Editing a minibinder against HupJ

The target is the hydrogenase expression/formation protein HupJ from Hyphomicrobiales, or possibly one domain of it. The binder is a helical minibinder of 66 residues.

Target sequence: MSAATIGERLASIYRAIAEGAMRGMPICNPDLEVQAVGFRGHAGHAIGVVVTPWFMNIVLAEVAGGPALPPARLGDVRAVSLPAGRIEVTVGELDGFGRLDAASLFSPMFGFADPAATYQTAAAAMAALFKPDGYDVPPPARDRRALLFGRGSSAP

Starting binder sequence: SVEEKFREYLKELMKDVKEEFSLKSEEAIERIKKRVEEIYEIAERSGGKFPVSPKIVRKWHNIFFV

A model of the two together, with the target as the first chain:
């Protein structure tokens, strides 16, 4: 199963969540839609960005026939090495999918006007994370709320 | 159902935080996420004594974080 197929599965699940459990929730930006952006392989796992009306996250997922993600408890924080540097992800899982580790790029999503803006920001984030060799990390590590926001992001 | 009641609790939490902070701010969202994390930990440790099961809390925790 390819990384792109993993992204499509995640988008399908989050669309169902957006139309069901999250429908009408005050934190949803009604002008946005679910997107899976920039999914590719890395160290035998799938990595990409999931956009929803209430968050934009980098996610890591297992690929069928590939290596498992490191064992951990829900909510544990672990470091992941990417070409641009290390990021911290939170261990999670998603009903109908399984293990899913995530790092927040944006929460909430009210700064985005439309799906084109979210797509562009998500794609830029993935491009920045996969640029080799030590680009400066814009936000200070001491403020974890801004994990990778300032690194190559063009978000409003 | 218990899950429907928990969903309504979360919706009211979001409204209460909105009244105190703008929901457009990272601070308001972090408050909501922190509360859901707290409830998750309570449900995990309680071994079934908490009114909402760990499975339901985990579902909603993952909706907000993952």
């Amino acid at each position: 199963m390819s990384a792109a197929t993993i992204g499509e599965r995640l988008a399908s699940i989050y669309r169902a969540i957006a139309e069901g459990a999250m429908r009408g929730m005050p934190i949803c930006n009604p002008d946005l839609e679910v997107q899976a952006v920039g999914f590719r392989g890395h160290a035998g796992h799938a990595i990409g960005v999931v956009v929803t009306p209430w968050f934009m996250n980098i996610v890591l997922a297992e690929v069928a026939g590939g290596p498992a993600l490191p064992p951990a408890r829900l909510g544990d924080v672990r470091a992941v090495s990417l070409p641009a540097g290390r990021i911290e992800v939170t261990v999670g899982e998603l009903d109908g999918f399984g293990r899913l580790d995530a790092a927040s790029l944006f929460s909430p999503m009210f700064g985005f006007a439309d799906p084109a803006a979210t797509y562009q920001t998500a794609a830029a984030a993935m491009a920045a994370l996969f640029k080799p060799d030590g680009y400066d990390v814009p936000p200070p590590a001491r403020d974890r709320r801004a994990l990778l926001f300032g690194r190559g992001s063009s978000a409003p | 159902s218990v899950e429907e009641k928990f969903r309504e609790y979360l919706k009211e939490l979001m409204k209460d935080v909105k009244e105190e902070f703008s929901l457009k701010s990272e601070e308001a969202i972090e408050r909501i996420k922190k509360r859901v994390e707290e409830i998750y930990e309570i449900a995990e440790r309680s071994g079934g004594k908490f009114p909402v099961s760990p499975k339901i809390v985990r579902k909603w925790h993952n909706i907000f974080f993952v």

The site on HupJ includes a loop from Gly20 to Ile27, a second loop bearing Ser107, Pro108 and Phe110, and a stretch from Trp54 to Asn57. All structures and binding outcomes here are computed, not measured. Each round edits the running best, initially the starting binder.

Might the isoleucine 63 to methionine variant be expected to bind HupJ more poorly? Yes, poorer binding is expected. Neither version can be placed reliably on the target, so contacts cannot explain the effect of this third-helix edit. Ile63 stays.

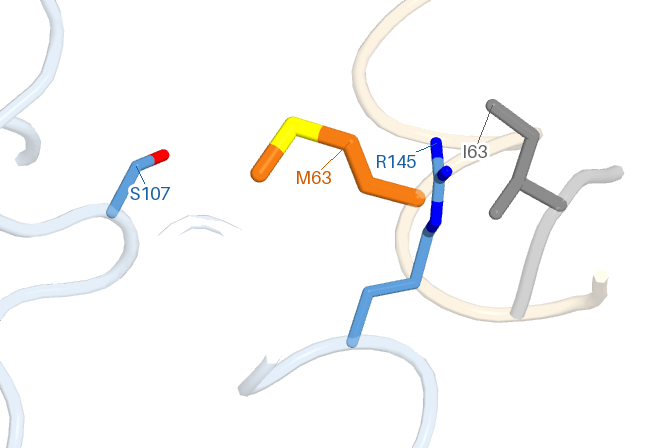
Isoleucine 63 to methionine near target Ser107 and Arg145, with the old binder laid onto the new pose, the old side chain gray, the new one orange and target residues blue. The close-ups each come from a single predicted structure, whose polar contacts are dashed; some don't hold up in repeat predictions, and the text doesn't count them.

Is the leucine variant made by editing phenylalanine 64 to leucine predicted to bind more poorly than the running best? No, far better. The binder now takes a defined position, with Leu64 of its third helix against target Met22. A smaller hydrophobic side chain may fit where the ring could not. The edit is carried forward.

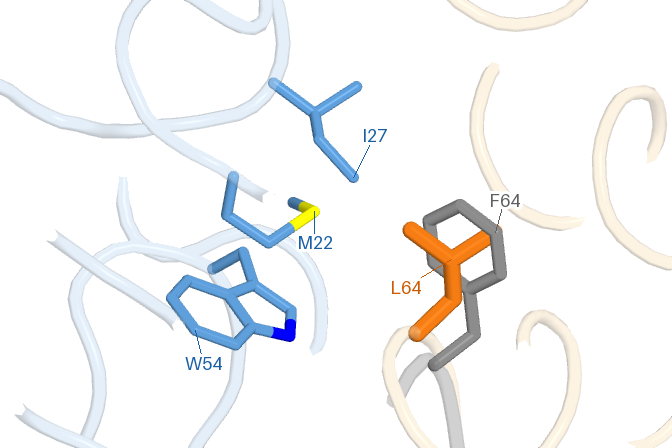
Phenylalanine 64 to leucine, with target Met22, Ile27 and Trp54.

Is the interaction likely to be reinforced by leucine 10 to phenylalanine? No, it is predicted to be badly undermined. Leu10, in the binder's first helix, only grazes target Met25, and with phenylalanine the binder's placement becomes uncertain. Perhaps the ring disturbs the binder's own packing. Leu10 stays.

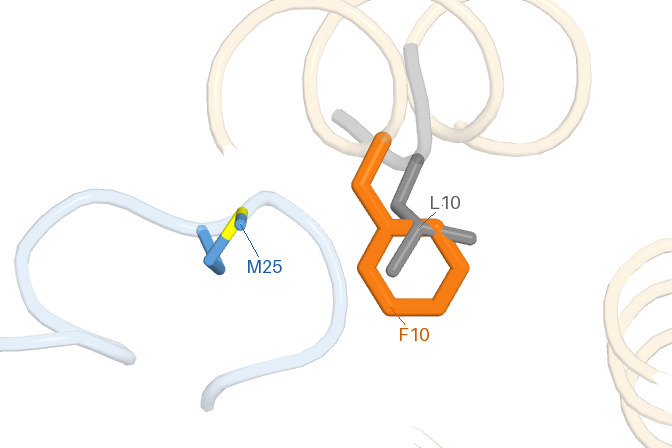
Leucine 10 to phenylalanine, with target Met25.

Does phenylalanine 65 to leucine help, hurt or make no difference? It hurts predicted binding greatly. This third-helix position trades a backbone hydrogen bond to target Asn57 for a glancing contact. The binder shifts, bringing its Val17 and Lys18 onto target Phe110 while its Ile29 leaves target Ser107. The ring may help seat the binder, and it stays.

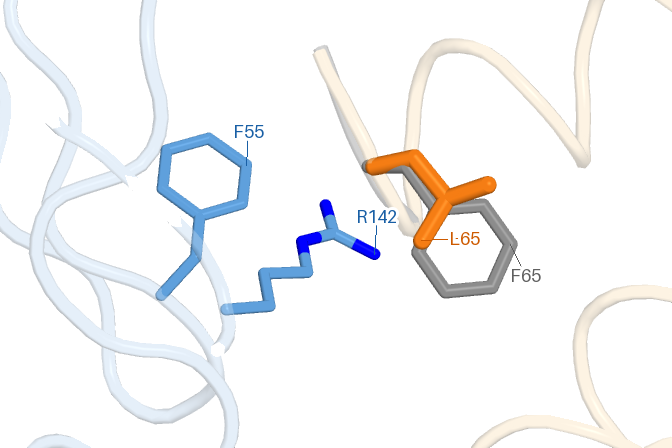
Phenylalanine 65 to leucine, with target Phe55 and Arg142.

Might glutamate 26 to threonine together with leucine 64 to threonine weaken binding? Yes, much poorer binding is expected. Position 26, in the second helix, still brushes target Ser107 and Pro108 but no longer reaches Arg142. Binder Thr64 only skims target Met22 and nearby hydrophobic residues, and the binder moves. Lost hydrophobic packing is a plausible cause, but neither edit is isolated. Both are dropped.

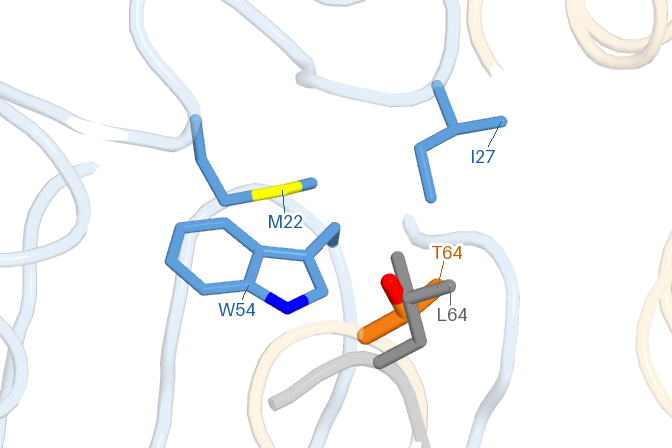
Leucine 64 to threonine, with target Met22, Ile27 and Trp54.

Is the variant with glutamate 30 to arginine and tryptophan 60 to leucine a poorer binder than the running best? Yes, far poorer by prediction. Glu30 in the binder's second helix has no steady partner, while Trp60 in its third rests on target Ala21. The variant has no dependable placement. Losing the broad ring may matter, though the charge reversal could too. Neither is kept.

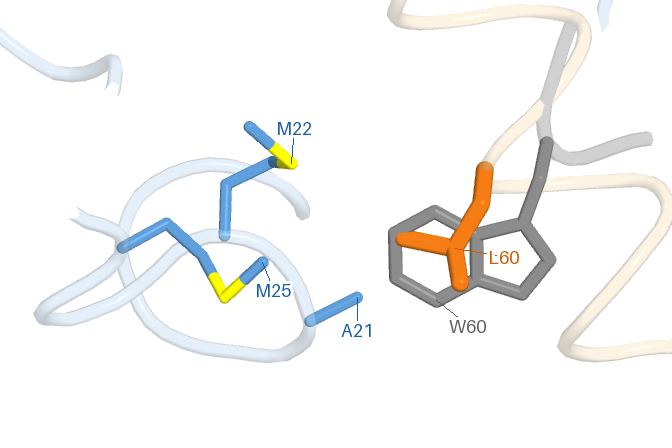
Tryptophan 60 to leucine, with target Ala21, Met22 and Met25.

Is phenylalanine 65 to tyrosine likely to reinforce the interaction? No, it is expected to undermine it severely. The backbone hydrogen bond to target Asn57 survives, but binder Ile29 loses target Ser107. That bond alone is apparently not enough, and the added hydroxyl may be hard to accommodate. Phe65 stays.

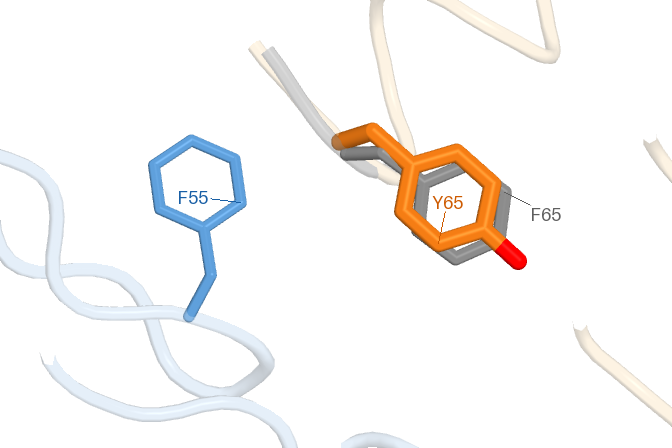
Phenylalanine 65 to tyrosine, with target Phe55.

Is isoleucine 29 to valine helpful, harmful or neutral? About neutral for predicted binding. Either side chain reaches from the second helix to target Ile27, Ser107 and Pro108, so isoleucine's extra carbon seems dispensable. The running best keeps Ile29.

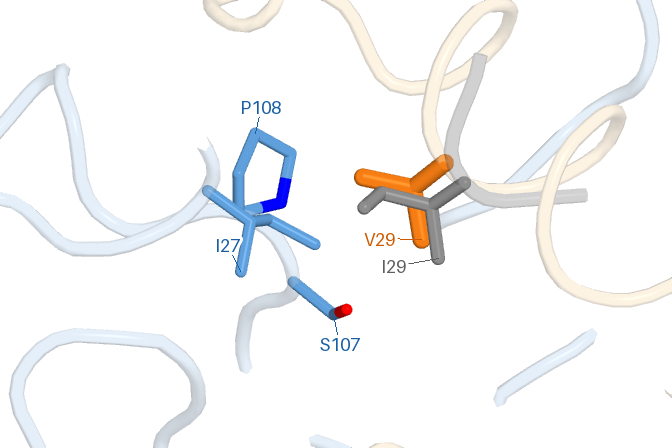
Isoleucine 29 to valine, with target Ile27, Ser107 and Pro108.

Might the methionine 14 to tyrosine variant bind more poorly? Yes, a large loss is expected. Met14, in the binder's first helix, lies across target Met25, Pro26 and Ile27, whereas tyrosine keeps only Ile27 and the binder shifts. A flexible chain probably follows this loop better than a rigid ring. Met14 stays.

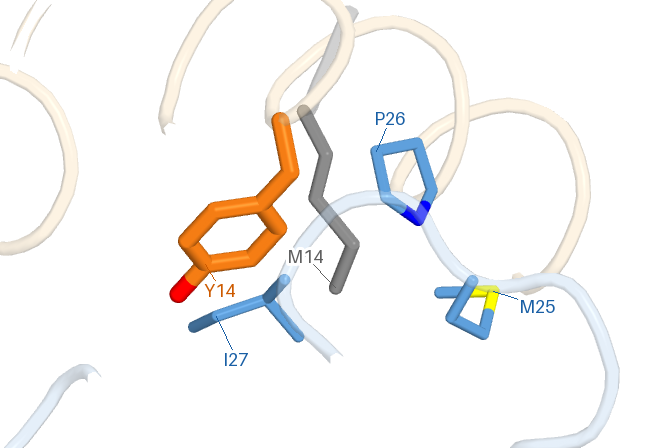
Methionine 14 to tyrosine, with target Met25, Pro26 and Ile27.

Is the phenylalanine 65 to asparagine variant a poorer binder than the running best? Yes, it is predicted to be far poorer. With phenylalanine the backbone bonds to target Asn57, but with asparagine the binder cannot be positioned reliably. A small polar group seems a poor substitute for the ring, and the edit is dropped.

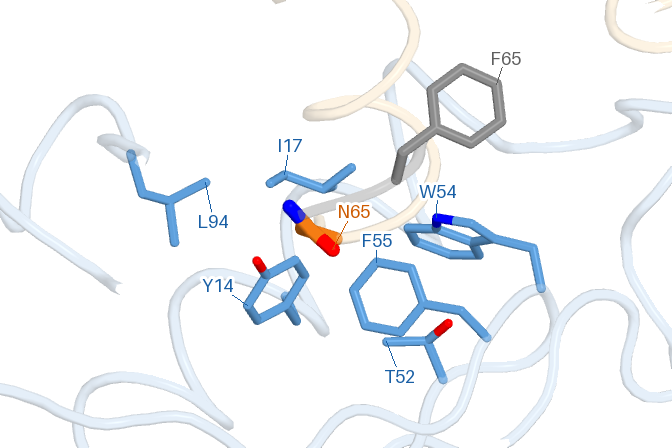
Phenylalanine 65 to asparagine, laid onto the earlier design's pose, with target Tyr14, Ile17, Trp54 and Phe55.

Is the interaction likely to be reinforced by serine 25 to proline? Yes, reinforcement is predicted. Both residues sit against target Pro108 from the second helix, and elsewhere binder Asn62 gains contact with target Glu93. Proline may steady the local backbone while offering a nonpolar face to the target's own proline. The edit is carried forward.

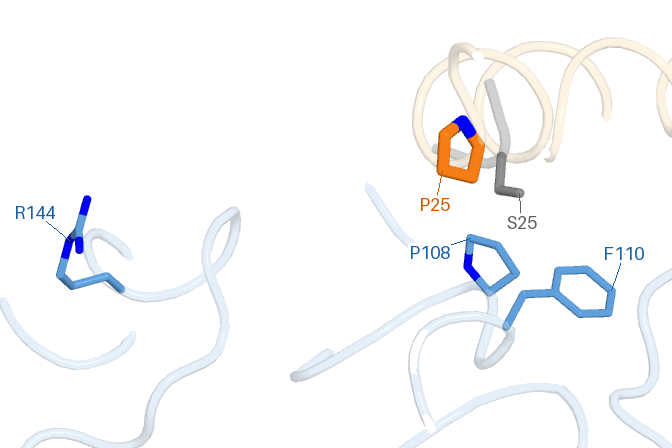
Serine 25 to proline, with target Pro108, Phe110 and Arg144.

Does phenylalanine 65 to alanine help, hurt or change nothing? It hurts modelled binding badly. Alanine meets target Phe55, but the backbone bond to Asn57 is gone. Binder Ile29, Arg58 and Asn62 also part from target Ser107, Leu74 and Glu93 respectively, suggesting that the ring supports the wider interface. Phe65 stays.

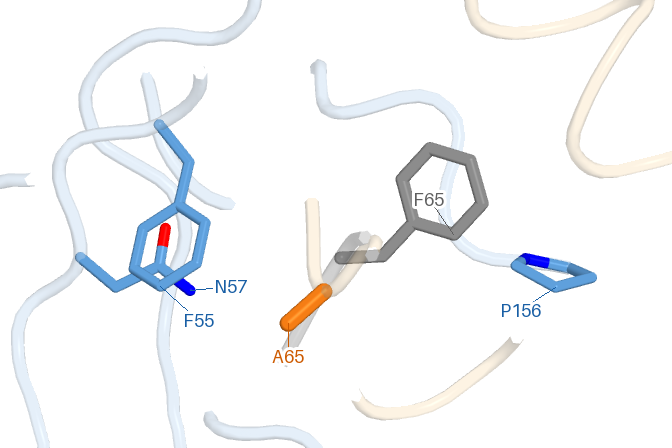
Phenylalanine 65 to alanine, with target Phe55, Asn57 and Pro156.

Might glutamate 26 to glutamine combined with phenylalanine 65 to alanine give poorer binding? Yes, far poorer binding is expected. Binder Glu26 forms a salt bridge with target Arg142 in the running best, and neutral glutamine makes only light contacts. Binder Ala65 merely grazes target Asn57. The alanine edit alone already brings a large loss, so glutamine's share is unknown. Both are dropped.

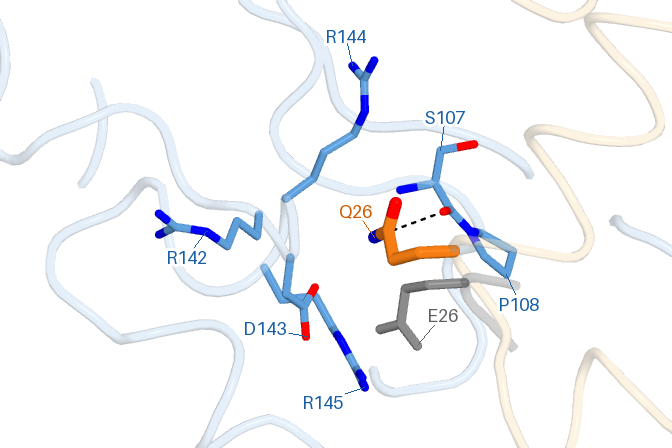
Glutamate 26 to glutamine, with target Ser107, Pro108, Arg142 and Asp143.

Is the lysine 18 to phenylalanine variant a poorer binder than the running best? No, it is predicted to be better. Lysine in the first helix hardly reaches target Pro26, while phenylalanine settles against Pro26, Ile27 and Phe110. The ring appears to bridge nonpolar surfaces on both target loops. The edit is carried forward.

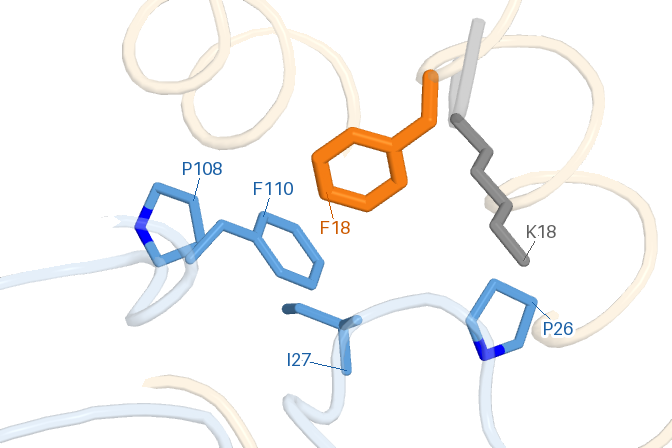
Lysine 18 to phenylalanine, with target Pro26, Ile27, Pro108 and Phe110.

Are lysine 15 to methionine and isoleucine 29 to valine together likely to reinforce the interaction? Yes, a stronger interaction is predicted. Position 15, in the first helix, still meets target Pro26, and position 29 keeps its partners, so the contacts do not explain the gain. Methionine may suit the nonpolar proline, and valine was neutral in an earlier design, but methionine is untested alone. Both edits are carried forward.

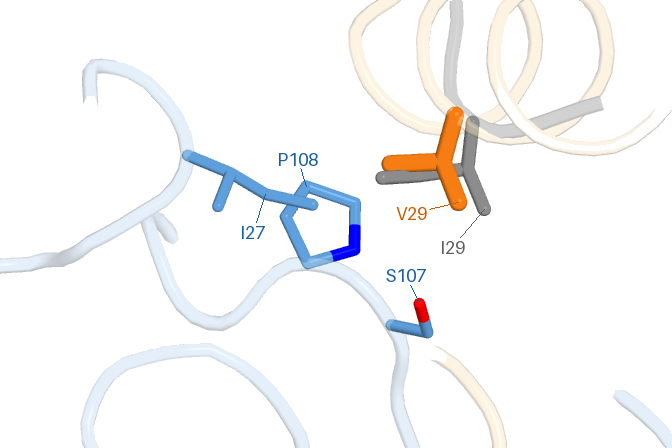
Isoleucine 29 to valine, with target Ile27, Ser107 and Pro108.

Is lysine 11 to glutamate helpful, harmful or neutral? Roughly neutral for computed binding. Either residue leans from the first helix onto target Met25 and Pro26, suggesting that the carbon chain matters more than the charge at its tip. Lys11 stays.

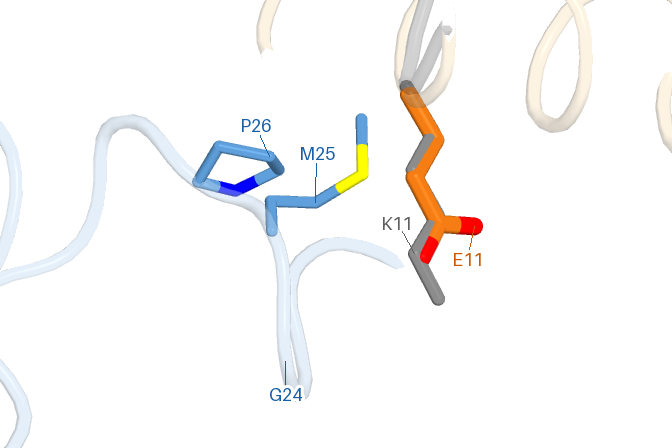
Lysine 11 to glutamate, with target Gly24, Met25 and Pro26.

Which design ranks best overall? It is the one carrying Met15, Phe18, Pro25, Val29 and Leu64, which has a confidently modelled interface and is predicted to bind far better than the start.

Final binder sequence: SVEEKFREYLKELMMDVFEEFSLKPEEAVERIKKRVEEIYEIAERSGGKFPVSPKIVRKWHNILFV

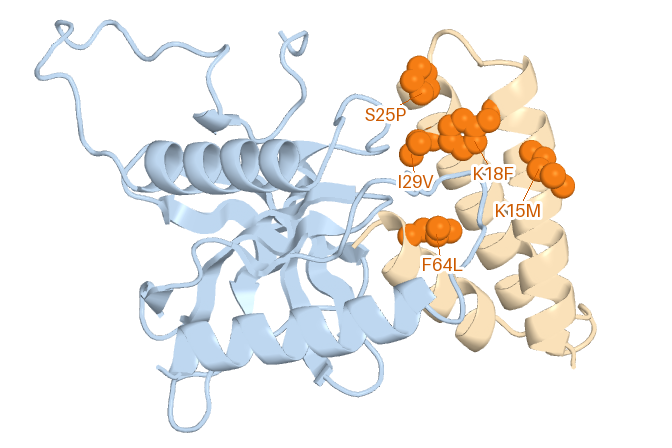
The whole final complex, with the target pale blue, the binder pale orange and side chains that differ from the start as orange spheres.

What does HupJ want from a binder? The predictions favor mostly nonpolar contact with its two loops. In the binder's first helix, that means flexible Met14 and Met15 around target Pro26 and aromatic Phe18 reaching target Phe110, while binder Arg7 hydrogen-bonds to the backbone of target Ala21 and Arg23. In the second helix, they favor proline at 25 and valine or isoleucine at 29, both against target Pro108.

In the third helix, the predictions favor aliphatic Ile63 and Leu64 against target Met22, and phenylalanine at 65 over leucine, tyrosine, asparagine or alanine, although contacts only partly explain that preference. They disfavor phenylalanine at binder positions 10 and 64 and tyrosine at 14. Threonine at 64 and the loss of Trp60 also look risky, though each is seen only alongside another edit.